The binder covered a mostly helical surface of Fumarase D from Enterobacterales, where glutamines and charged side chains surrounded a few nonpolar ones. It was an antibody Fv, with a heavy and a light variable domain.

Target sequence: MSEKNEFAEGKVICNEIGGAVLEVLGHKREFSVKSLINVLQEAQQDGHNYGEEREKGMELAIKILQNFG

Starting design: VH: QVQLQESGPGLVKPSETLSLTCTVSGYTRFSRHFWGWIRQPPGKGLEWIGSIDGSGNTYYNPSLKTRVTISVDTSKNQFSLKLSSVTAADTAVYYCARGAVLVTLDPSIRTVVFFIWGQGTMVTVSS VL: QSALTQPPSASGSPGQSVTISCTGTSSDIGDNSLVSWYQQHPGKAPKLMIYENSTRLSGVPDRFSGSKSGNTASLTVSGLQAEDEADYYCSSTLRNLRIVFGGGTKLTVL

The predicted pose of the binder on its target:
């Protein structure tokens, strides 16, 4: 994997985690790794087409978050 | 925008094979989801028939296992149910559903949840 | 027969709270299991309400809540409204991804 692809992938991962954080905080939910995973997983399963880039980013973000629980 | 639609014959004769197809419309990646068949006899509860995961592994209700085959055709955006040797007890509304084996913080715990369901199709087993 | 036992019916008046139980063995609903709850209106497909015992799916009103203690899961509907009249099913995932549903509870709003 090229260095350029790793940077782009890292940016998408950060965007997905950041969005999940804002969602959890905006709804005044308990802030936890579990709640971030739940937000991302619901997005994967809600039937909207987010496109390949975002869907890959959600998958990678969940894998990273799972390692910190 | 992902939608699931069941299709197949509404009437099946005893001892024959019930064959249903679930067509997935909208953008989806079969490998990222868990695909299930659930049935409901008239006036009764839900019964899980079986599932297929993104790797092609199948999981069947032990009470039906000898009669059930679930398969996927990704080129047609479809997955299918075959239930052999049917009797009147197999008369039910049949649902297809899309879900996931959820990621949890305890990898020893696996849970399946179905997020999207088809509208259901009635199958009657009668002479 | 269902591996998860629910009362066949439950009822309450508008504005009240109703709790629907879901009980099984430790292998069916114990500490290593997570419960989900589905709502089904007549003639419609089931709809996911709660997963992982107590996590409300986005868009589900907060008057729906779930919990689990020991081998019993509970769905509580507070502030009961007419549209809550439906059948409710609990579900659990067993070994080898075997999925079981409770027998269902018909909730009536009086």
């Amino acid at each position: 994997m090229s260095e350029k692809n790793e940077f782009a992938e890292g940016k998408v991962i950060c965007n997905e985690i950041g969005g999940a954080v804002l969602e959890v905080l905006g709804h005044k939910r308990e802030f936890s790794v579990k709640s971030l995973i739940n937000v991302l997983q619901e997005a994967q399963q809600d039937g909207h087409n987010y496109g390949e880039e975002r869907e890959k980013g959600m998958e990678l973000a969940i894998k990273i978050l799972q390692n910190f629980g | 925008q992902v939608q699931l639609q069941e299709s197949g014959p509404g009437l099946v004769k005893p001892s024959e094979t019930l064959s249903l197809t679930c067509t997935v419309s909208g953008y989806t990646r079969f490998s990222r989801h868990f695909w299930g068949w659930i049935r409901q006899p008239p006036g009764k509860g839900l019964e899980w028939i079986g599932s297929i995961d993104g790797s092609g592994n199948t999981y069947y209700n032990p009470s039906l296992k000898t009669r059930v085959t679930i398969s996927v055709d990704t080129s047609k955006n479809q997955f299918s149910l075959k239930l052999s040797s049917v009797t009147a007890a197999d008369t039910a509304v049949y649902y297809c559903a899309r879900g996931a084996v959820l990621v949890t913080l305890d990898p020893s715990i696996r849970t399946v949840v179905f997020f999207i369901w088809g509208q259901g199709t009635m199958v009657t087993v009668s002479s | 027969q269902s591996a998860l036992t629910q009362p066949p019916s439950a009822s309450g008046s508008p504005g009240q709270s109703v709790t629907i139980s879901c009980t099984g063995t430790s292998s069916d609903i114990g500490d290593n299991s997570l419960v989900s709850w589905y709502q089904q209106h007549p003639g419609k497909a089931p709809k996911l309400m709660i997963y992982e015992n107590s996590t409300r799916l986005s868009g589900v009103p907060d008057r729906f809540s779930g919990s689990k203690s020991g081998n019993t899961a509970s769905l509580t509907v507070s502030g009961l409204q007419a549209e809550d009249e439906a059948d409710y099913y609990c579900s659990s995932t067993l070994r080898n991804l075997r999925i079981v549903f409770g027998g269902g509870t018909k909730l009536t709003v009086l």

Every structure and outcome here came from computation, and no affinity was measured. Numbering runs sequentially along each chain. Binder residues are marked heavy or light, and unmarked residues belong to the target.

At the start, heavy CDR-H3 stretched from Q45 past Q41 to K34, Q66 and the terminal G69. Heavy CDR-H1 faced N49 and the acidic E52, E55 and E59, while light CDR-L2 and the adjacent framework met K34, N38 and E42.

The first design, heavy L105F/R110Q, increased predicted affinity. In CDR-H3, heavy L105 had rested against K34 and G69, and the phenylalanine also reached V33, I37 and Q66. Heavy V103 gained a backbone hydrogen bond to K34, although light T55 lost its bond to that lysine. Heavy 110 had no lasting contact in either form, so the ring's broader nonpolar packing was the likelier cause, though it was not tested alone. Both mutations were carried forward.

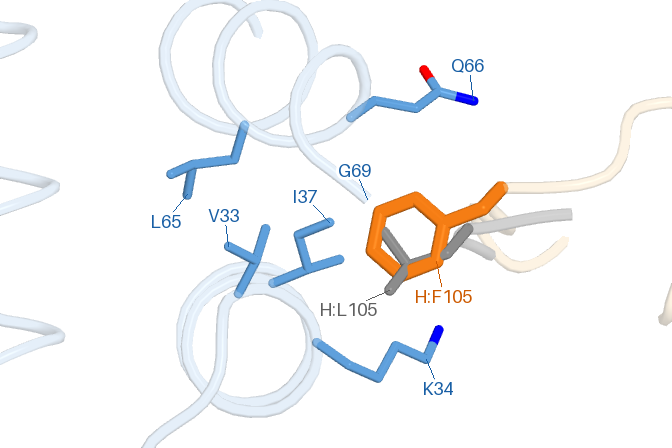
Heavy L105F beside V33, K34, I37, Q66 and G69, with the old side chain gray, the new one orange and target residues blue. Dashes in these pictures mark polar contacts in a single prediction; some don't hold up in repeat predictions, and the text doesn't count them.

With heavy R29K/light L57D, the binder was far less likely to bind, by the model, and could not be placed reliably. Heavy R29 had lain against E52 and formed a salt bridge with E55, and light L57 had leaned on E42. Lysine kept the positive charge, whereas aspartate put an acid beside an acid, suggesting repulsion.

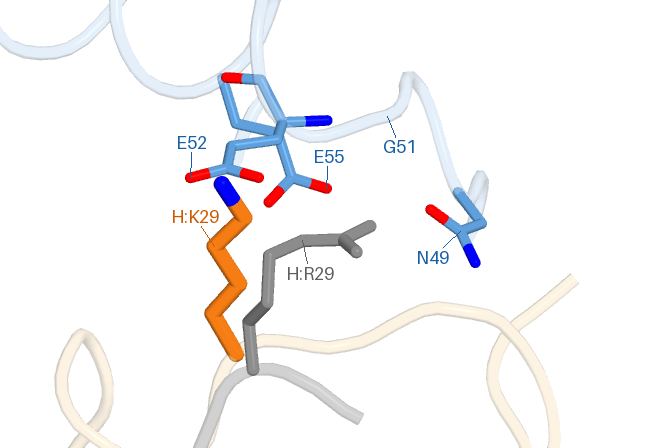
Heavy R29K near N49, E52 and E55, overlaid on the earlier pose.

Heavy F105W/light L57D also sharply decreased predicted affinity, leaving the binding position uncertain. Tryptophan may have been too bulky for the patch around I37. However, the aspartate near E42 was shared with the previous design and could have accounted for both results.

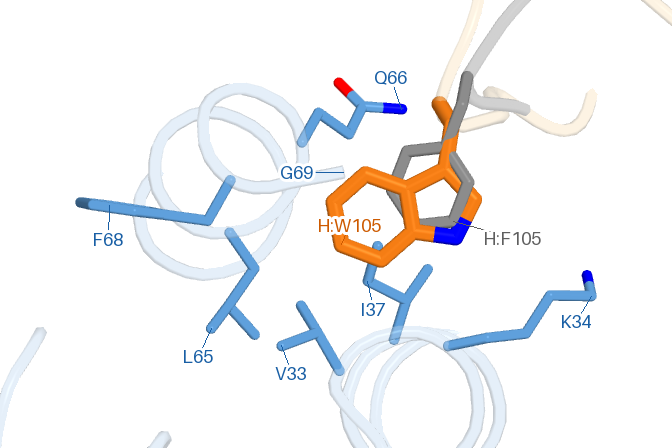
Heavy F105W near V33, K34, I37, Q66 and G69.

Predicted affinity fell steeply with light E52R/S58T, and no dependable complex emerged. In CDR-L2, light E52 had formed a salt bridge with K34, and the backbone of light S58 had hydrogen-bonded to E42. Arginine set a positive charge against the lysine, a plausible cause, though the branched threonine may have contributed.

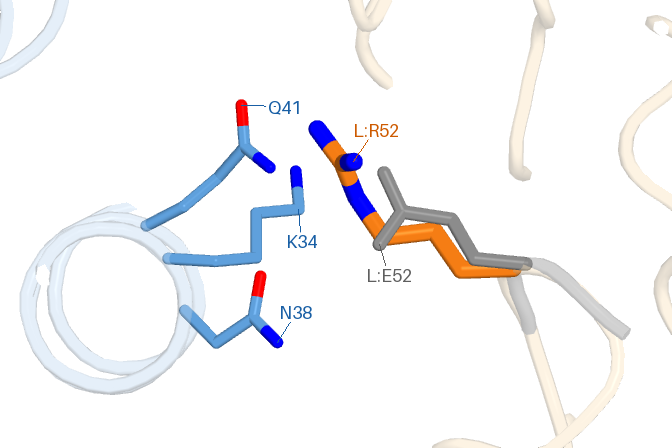
Light E52R near K34, N38 and Q41, overlaid on the earlier pose.

Heavy Y27I/light S58K made binding much less likely, by the model. Heavy Y27 had touched N49 and E55 and hydrogen-bonded to the latter. Isoleucine, lacking both ring and hydroxyl, held no stable contact, and heavy R29 lost its salt bridge to E55. Light K58 kept the backbone bond to E42 and added a salt bridge to E23, which apparently could not compensate.

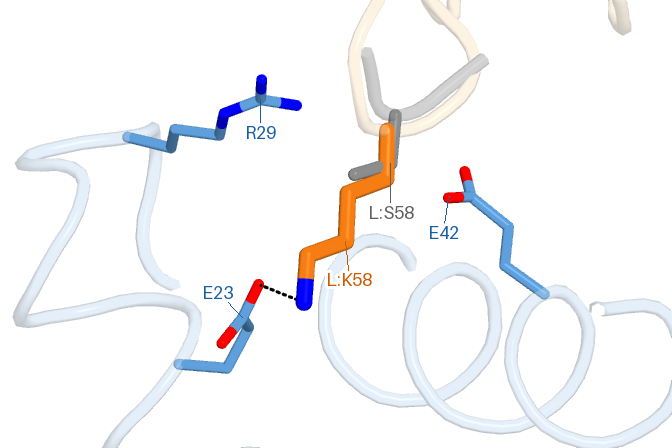
Light S58K with target E23, R29 and E42.

The design carrying heavy G99S/F105Y showed a large decrease in predicted affinity and had no trustworthy pose. Heavy G99 had only grazed Q45, but serine might have crowded or reshaped the base of CDR-H3. Tyrosine added a hydroxyl to the ring lying against V33 and I37. Either could have been responsible.

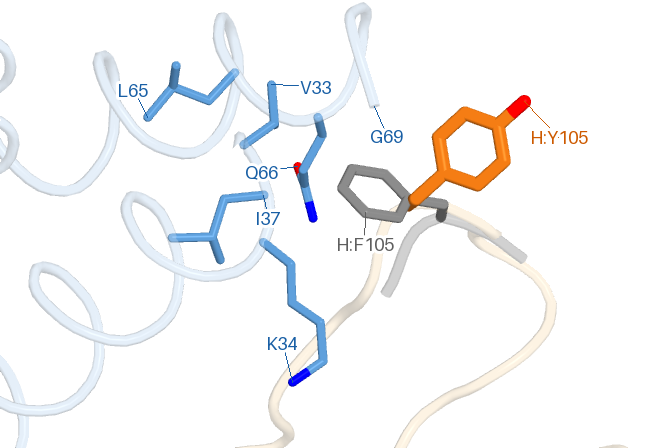
Heavy F105Y near V33, K34, I37, Q66 and G69.

For heavy Y27H/light L57F, the model judged binding far less likely. Histidine retained the N49 contact and the hydrogen bond to E55 but no longer packed against that glutamate. Light F57 lay on E42 as leucine had, and light E52 gained a hydrogen bond to N38. These modest shifts did not explain so large a drop.

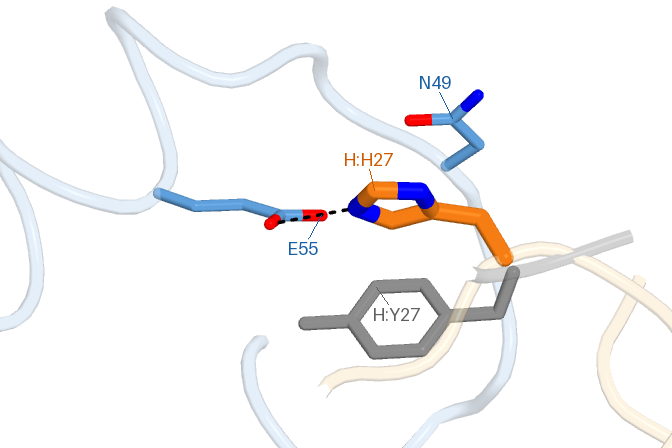
Heavy Y27H beside N49 and E55.

Heavy H33T/F105E decreased predicted affinity. Threonine lost the hydrogen bond from heavy H33 to Q45, and CDR-H1 rearranged, with heavy T28 and F30 making contact as heavy Y27 and R29 lost packing. Of the phenylalanine's partners, glutamate kept only K34, consistent with a charged group being poorly suited to V33 and I37.

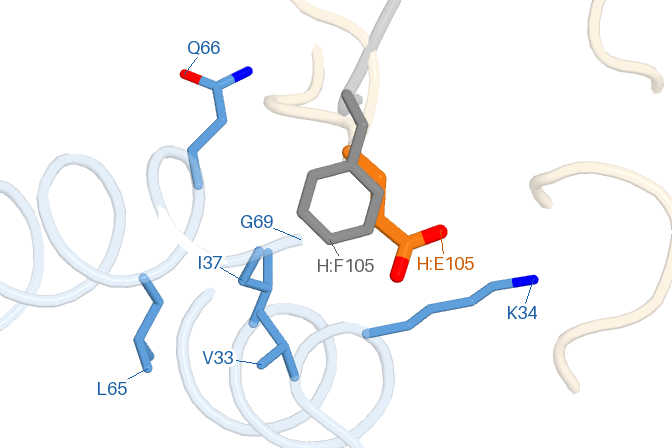
Heavy F105E near V33, K34, I37, Q66 and G69.

Predicted affinity was essentially unchanged by heavy R29N/F105L. Asparagine gave up the salt bridge to E55 and just brushed E52, while heavy R32 picked up a salt bridge to E52. Leucine retreated to K34 and G69, and heavy V103 lost its I37 contact and its bond to K34. Gains and losses may have cancelled, and the first design remained the best design so far.

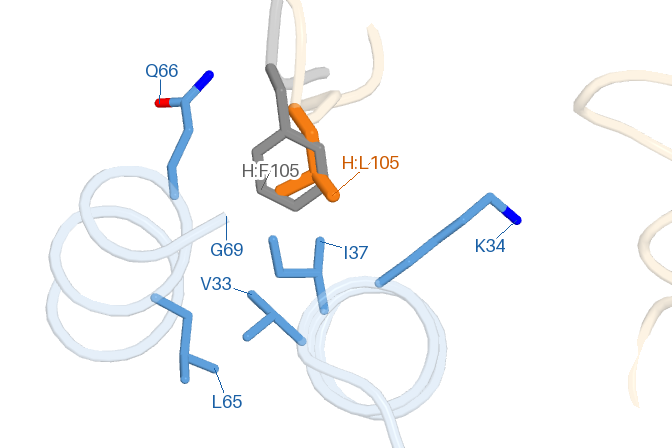
Heavy F105L near V33, K34, I37, Q66 and G69.

Light E52T alone left the binder less likely to bind, by the model. The short, neutral threonine scarcely reached K34, so the salt bridge disappeared. Heavy V103 again lost its hold on K34 and I37. The glutamate probably both attracted the lysine and held it where CDR-H3 could use it.

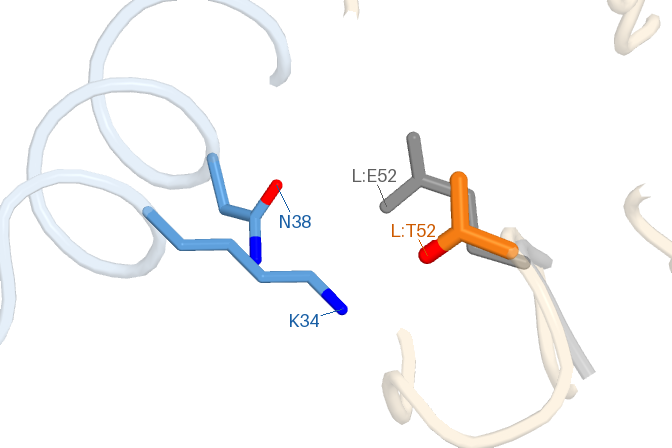
Light E52T beside K34 and N38.

A large decrease in predicted affinity followed heavy F105M/F115M. Heavy M105 kept the ring's partners except V33, and heavy M115 still lay on Q45, though heavy V103 slipped off I37. The contacts changed too little to explain this, but flexible methionines may have packed less firmly than flat rings.

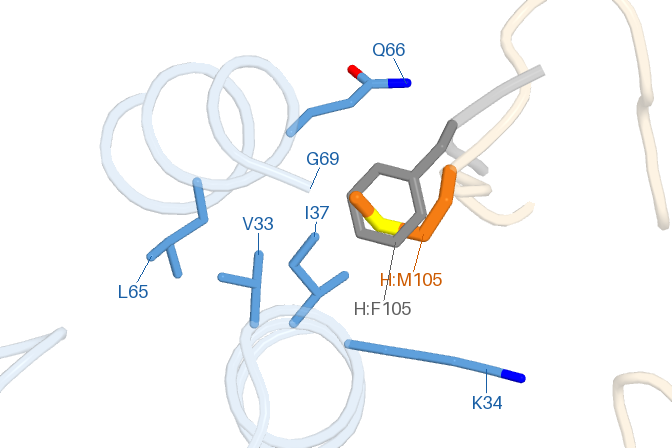
Heavy F105M near V33, K34, I37, Q66 and G69.

Heavy V103F/F115W greatly decreased predicted affinity, and the model could not settle on a pose. Heavy V103 had nestled among I37, Q41, I62 and Q66, with backbone hydrogen bonds to K34 and Q41, while heavy F115 had covered Q45. Both replacements were larger, so crowding at either site was a reasonable inference.

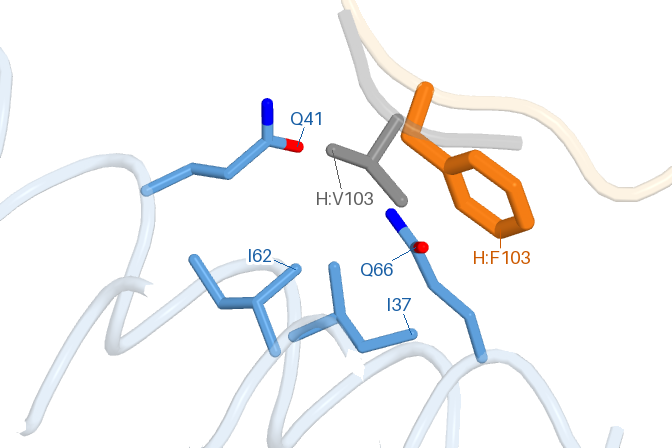
Heavy V103F among I37, Q41, I62 and Q66.

With heavy V101E/L102M, binding became more likely, by the model. Both original CDR-H3 residues had only skimmed Q41. Now heavy E101 hydrogen-bonded to it through the backbone, and the unbranched heavy M102 packed against it. This closer fit apparently outweighed the loss of heavy V103's contact with I62 and heavy T104's backbone bond to Q66. The pair was kept, giving a new best design so far.

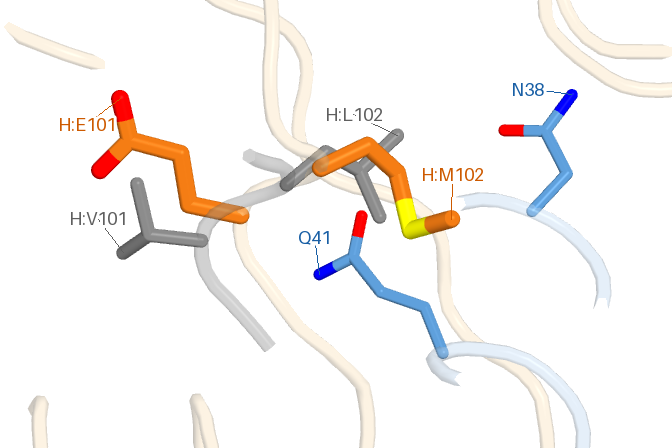
Heavy V101E/L102M beside N38 and Q41.

Against that design, heavy E101V/F105L decreased predicted affinity. Valine lost the bond to Q41, leucine let go of I37 and Q66, and heavy V103 lost its hold on K34 and I37. Recovering the I62 contact and heavy T104's bond to Q66 seemingly did not offset this, although the two reversions could not be weighed separately.

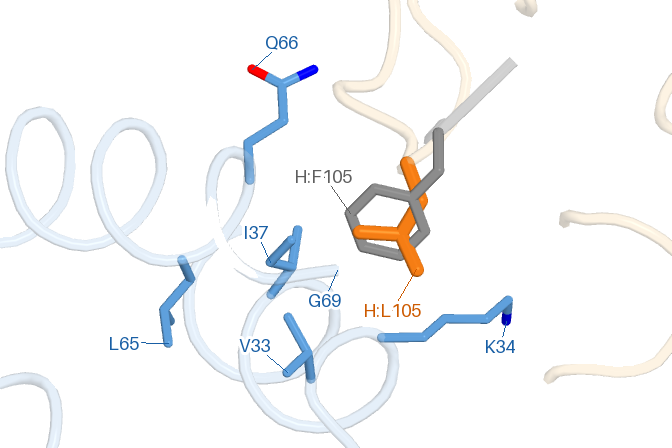
Heavy F105L near V33, K34, I37, Q66 and G69.

Heavy A100T/light E52T was much less likely to bind, by the model. Heavy A100 had sat snugly against Q45, whereas the bulkier threonine hardly met it. Light T52 replaced the K34 salt bridge with a hydrogen bond involving backbone, and heavy V103 lost its own bond to K34. Since light E52T had already cost predicted affinity alone, it probably shared the blame.

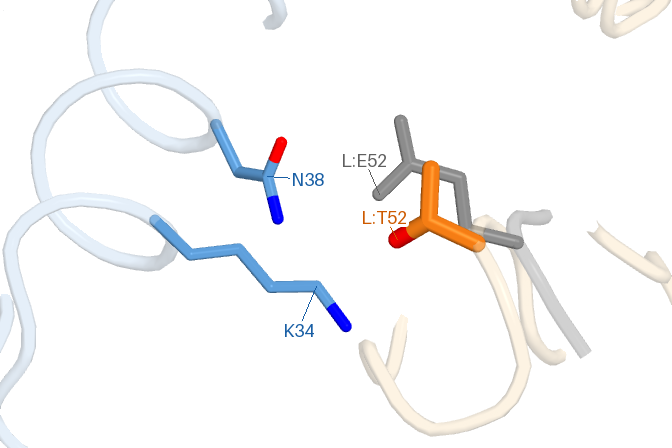
Light E52T beside K34 and N38.

Predicted affinity increased with heavy R29N on its own. By now the arginine lay against E52 without a salt bridge, and asparagine made only glancing contact there. Nothing was gained elsewhere, so the contacts did not explain the improvement. The mutation was carried forward.

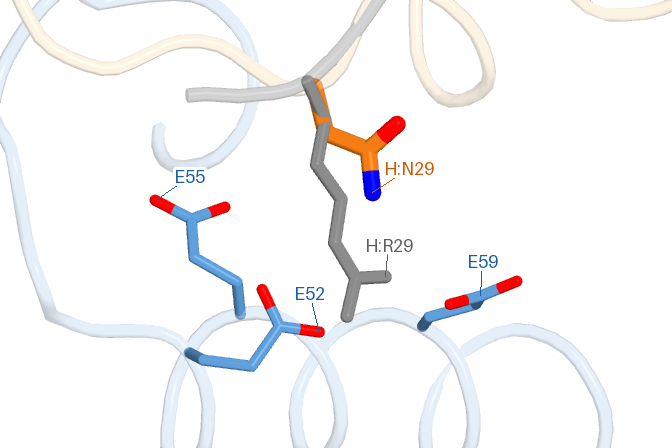
Heavy R29N near target E52, E55 and E59.

Heavy F105Q/F115N brought a steep fall in predicted affinity, with no credible placement on the target. The rings had covered K34, I37, Q66 and G69 at one end of the CDR-H3 footprint and Q45 at the other. Smaller, polar amides presumably could not replace that nonpolar surface.

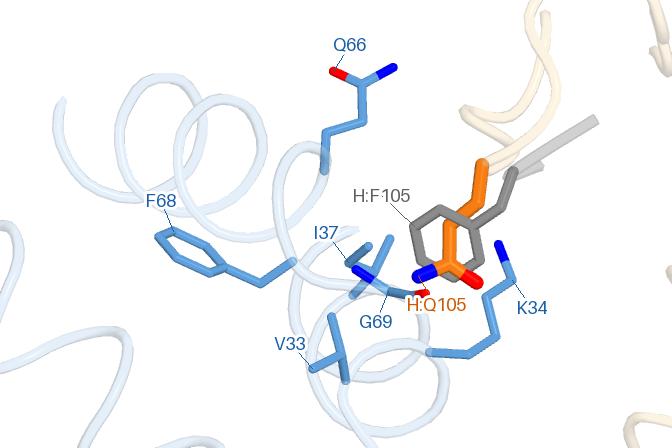
Heavy F105Q near V33, K34, I37, Q66 and G69.

The best design overall carried heavy R29N/V101E/L102M/L105F/R110Q. Its interface was modelled with confidence, and its predicted affinity was far above that of the start.

Final design: VH: QVQLQESGPGLVKPSETLSLTCTVSGYTNFSRHFWGWIRQPPGKGLEWIGSIDGSGNTYYNPSLKTRVTISVDTSKNQFSLKLSSVTAADTAVYYCARGAEMVTFDPSIQTVVFFIWGQGTMVTVSS VL: QSALTQPPSASGSPGQSVTISCTGTSSDIGDNSLVSWYQQHPGKAPKLMIYENSTRLSGVPDRFSGSKSGNTASLTVSGLQAEDEADYYCSSTLRNLRIVFGGGTKLTVL

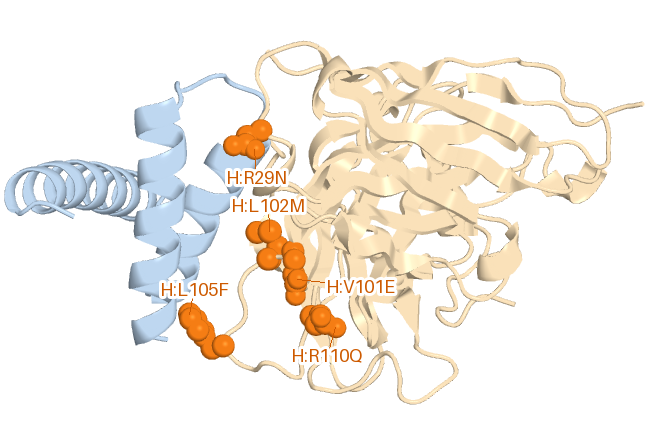
The final complex, with the target pale blue, the binder pale orange and the side chains that differ from the start as orange spheres.

The predictions favored a closely fitted CDR-H3: phenylalanine at heavy 105 over K34, I37, Q66 and G69, a compact valine at heavy 103, and heavy E101 and M102 against Q41. Around Q45 they favored keeping heavy H33, the small heavy A100 and the aromatic heavy F115. Target K34 was best served by the acidic light E52, and E42 by light Y51, L57 and S58. The acidic patch was met by heavy Y27 and the basic heavy R32, while a neutral asparagine was preferred at heavy 29.

The predictions disfavored removing the acid opposite K34, placing an acid beside E42, enlarging the snug CDR-H3 residues, and trading the interface rings for polar or flexible side chains. Most of these preferences came from paired mutations, and only those for light E52 and heavy N29 were tested singly.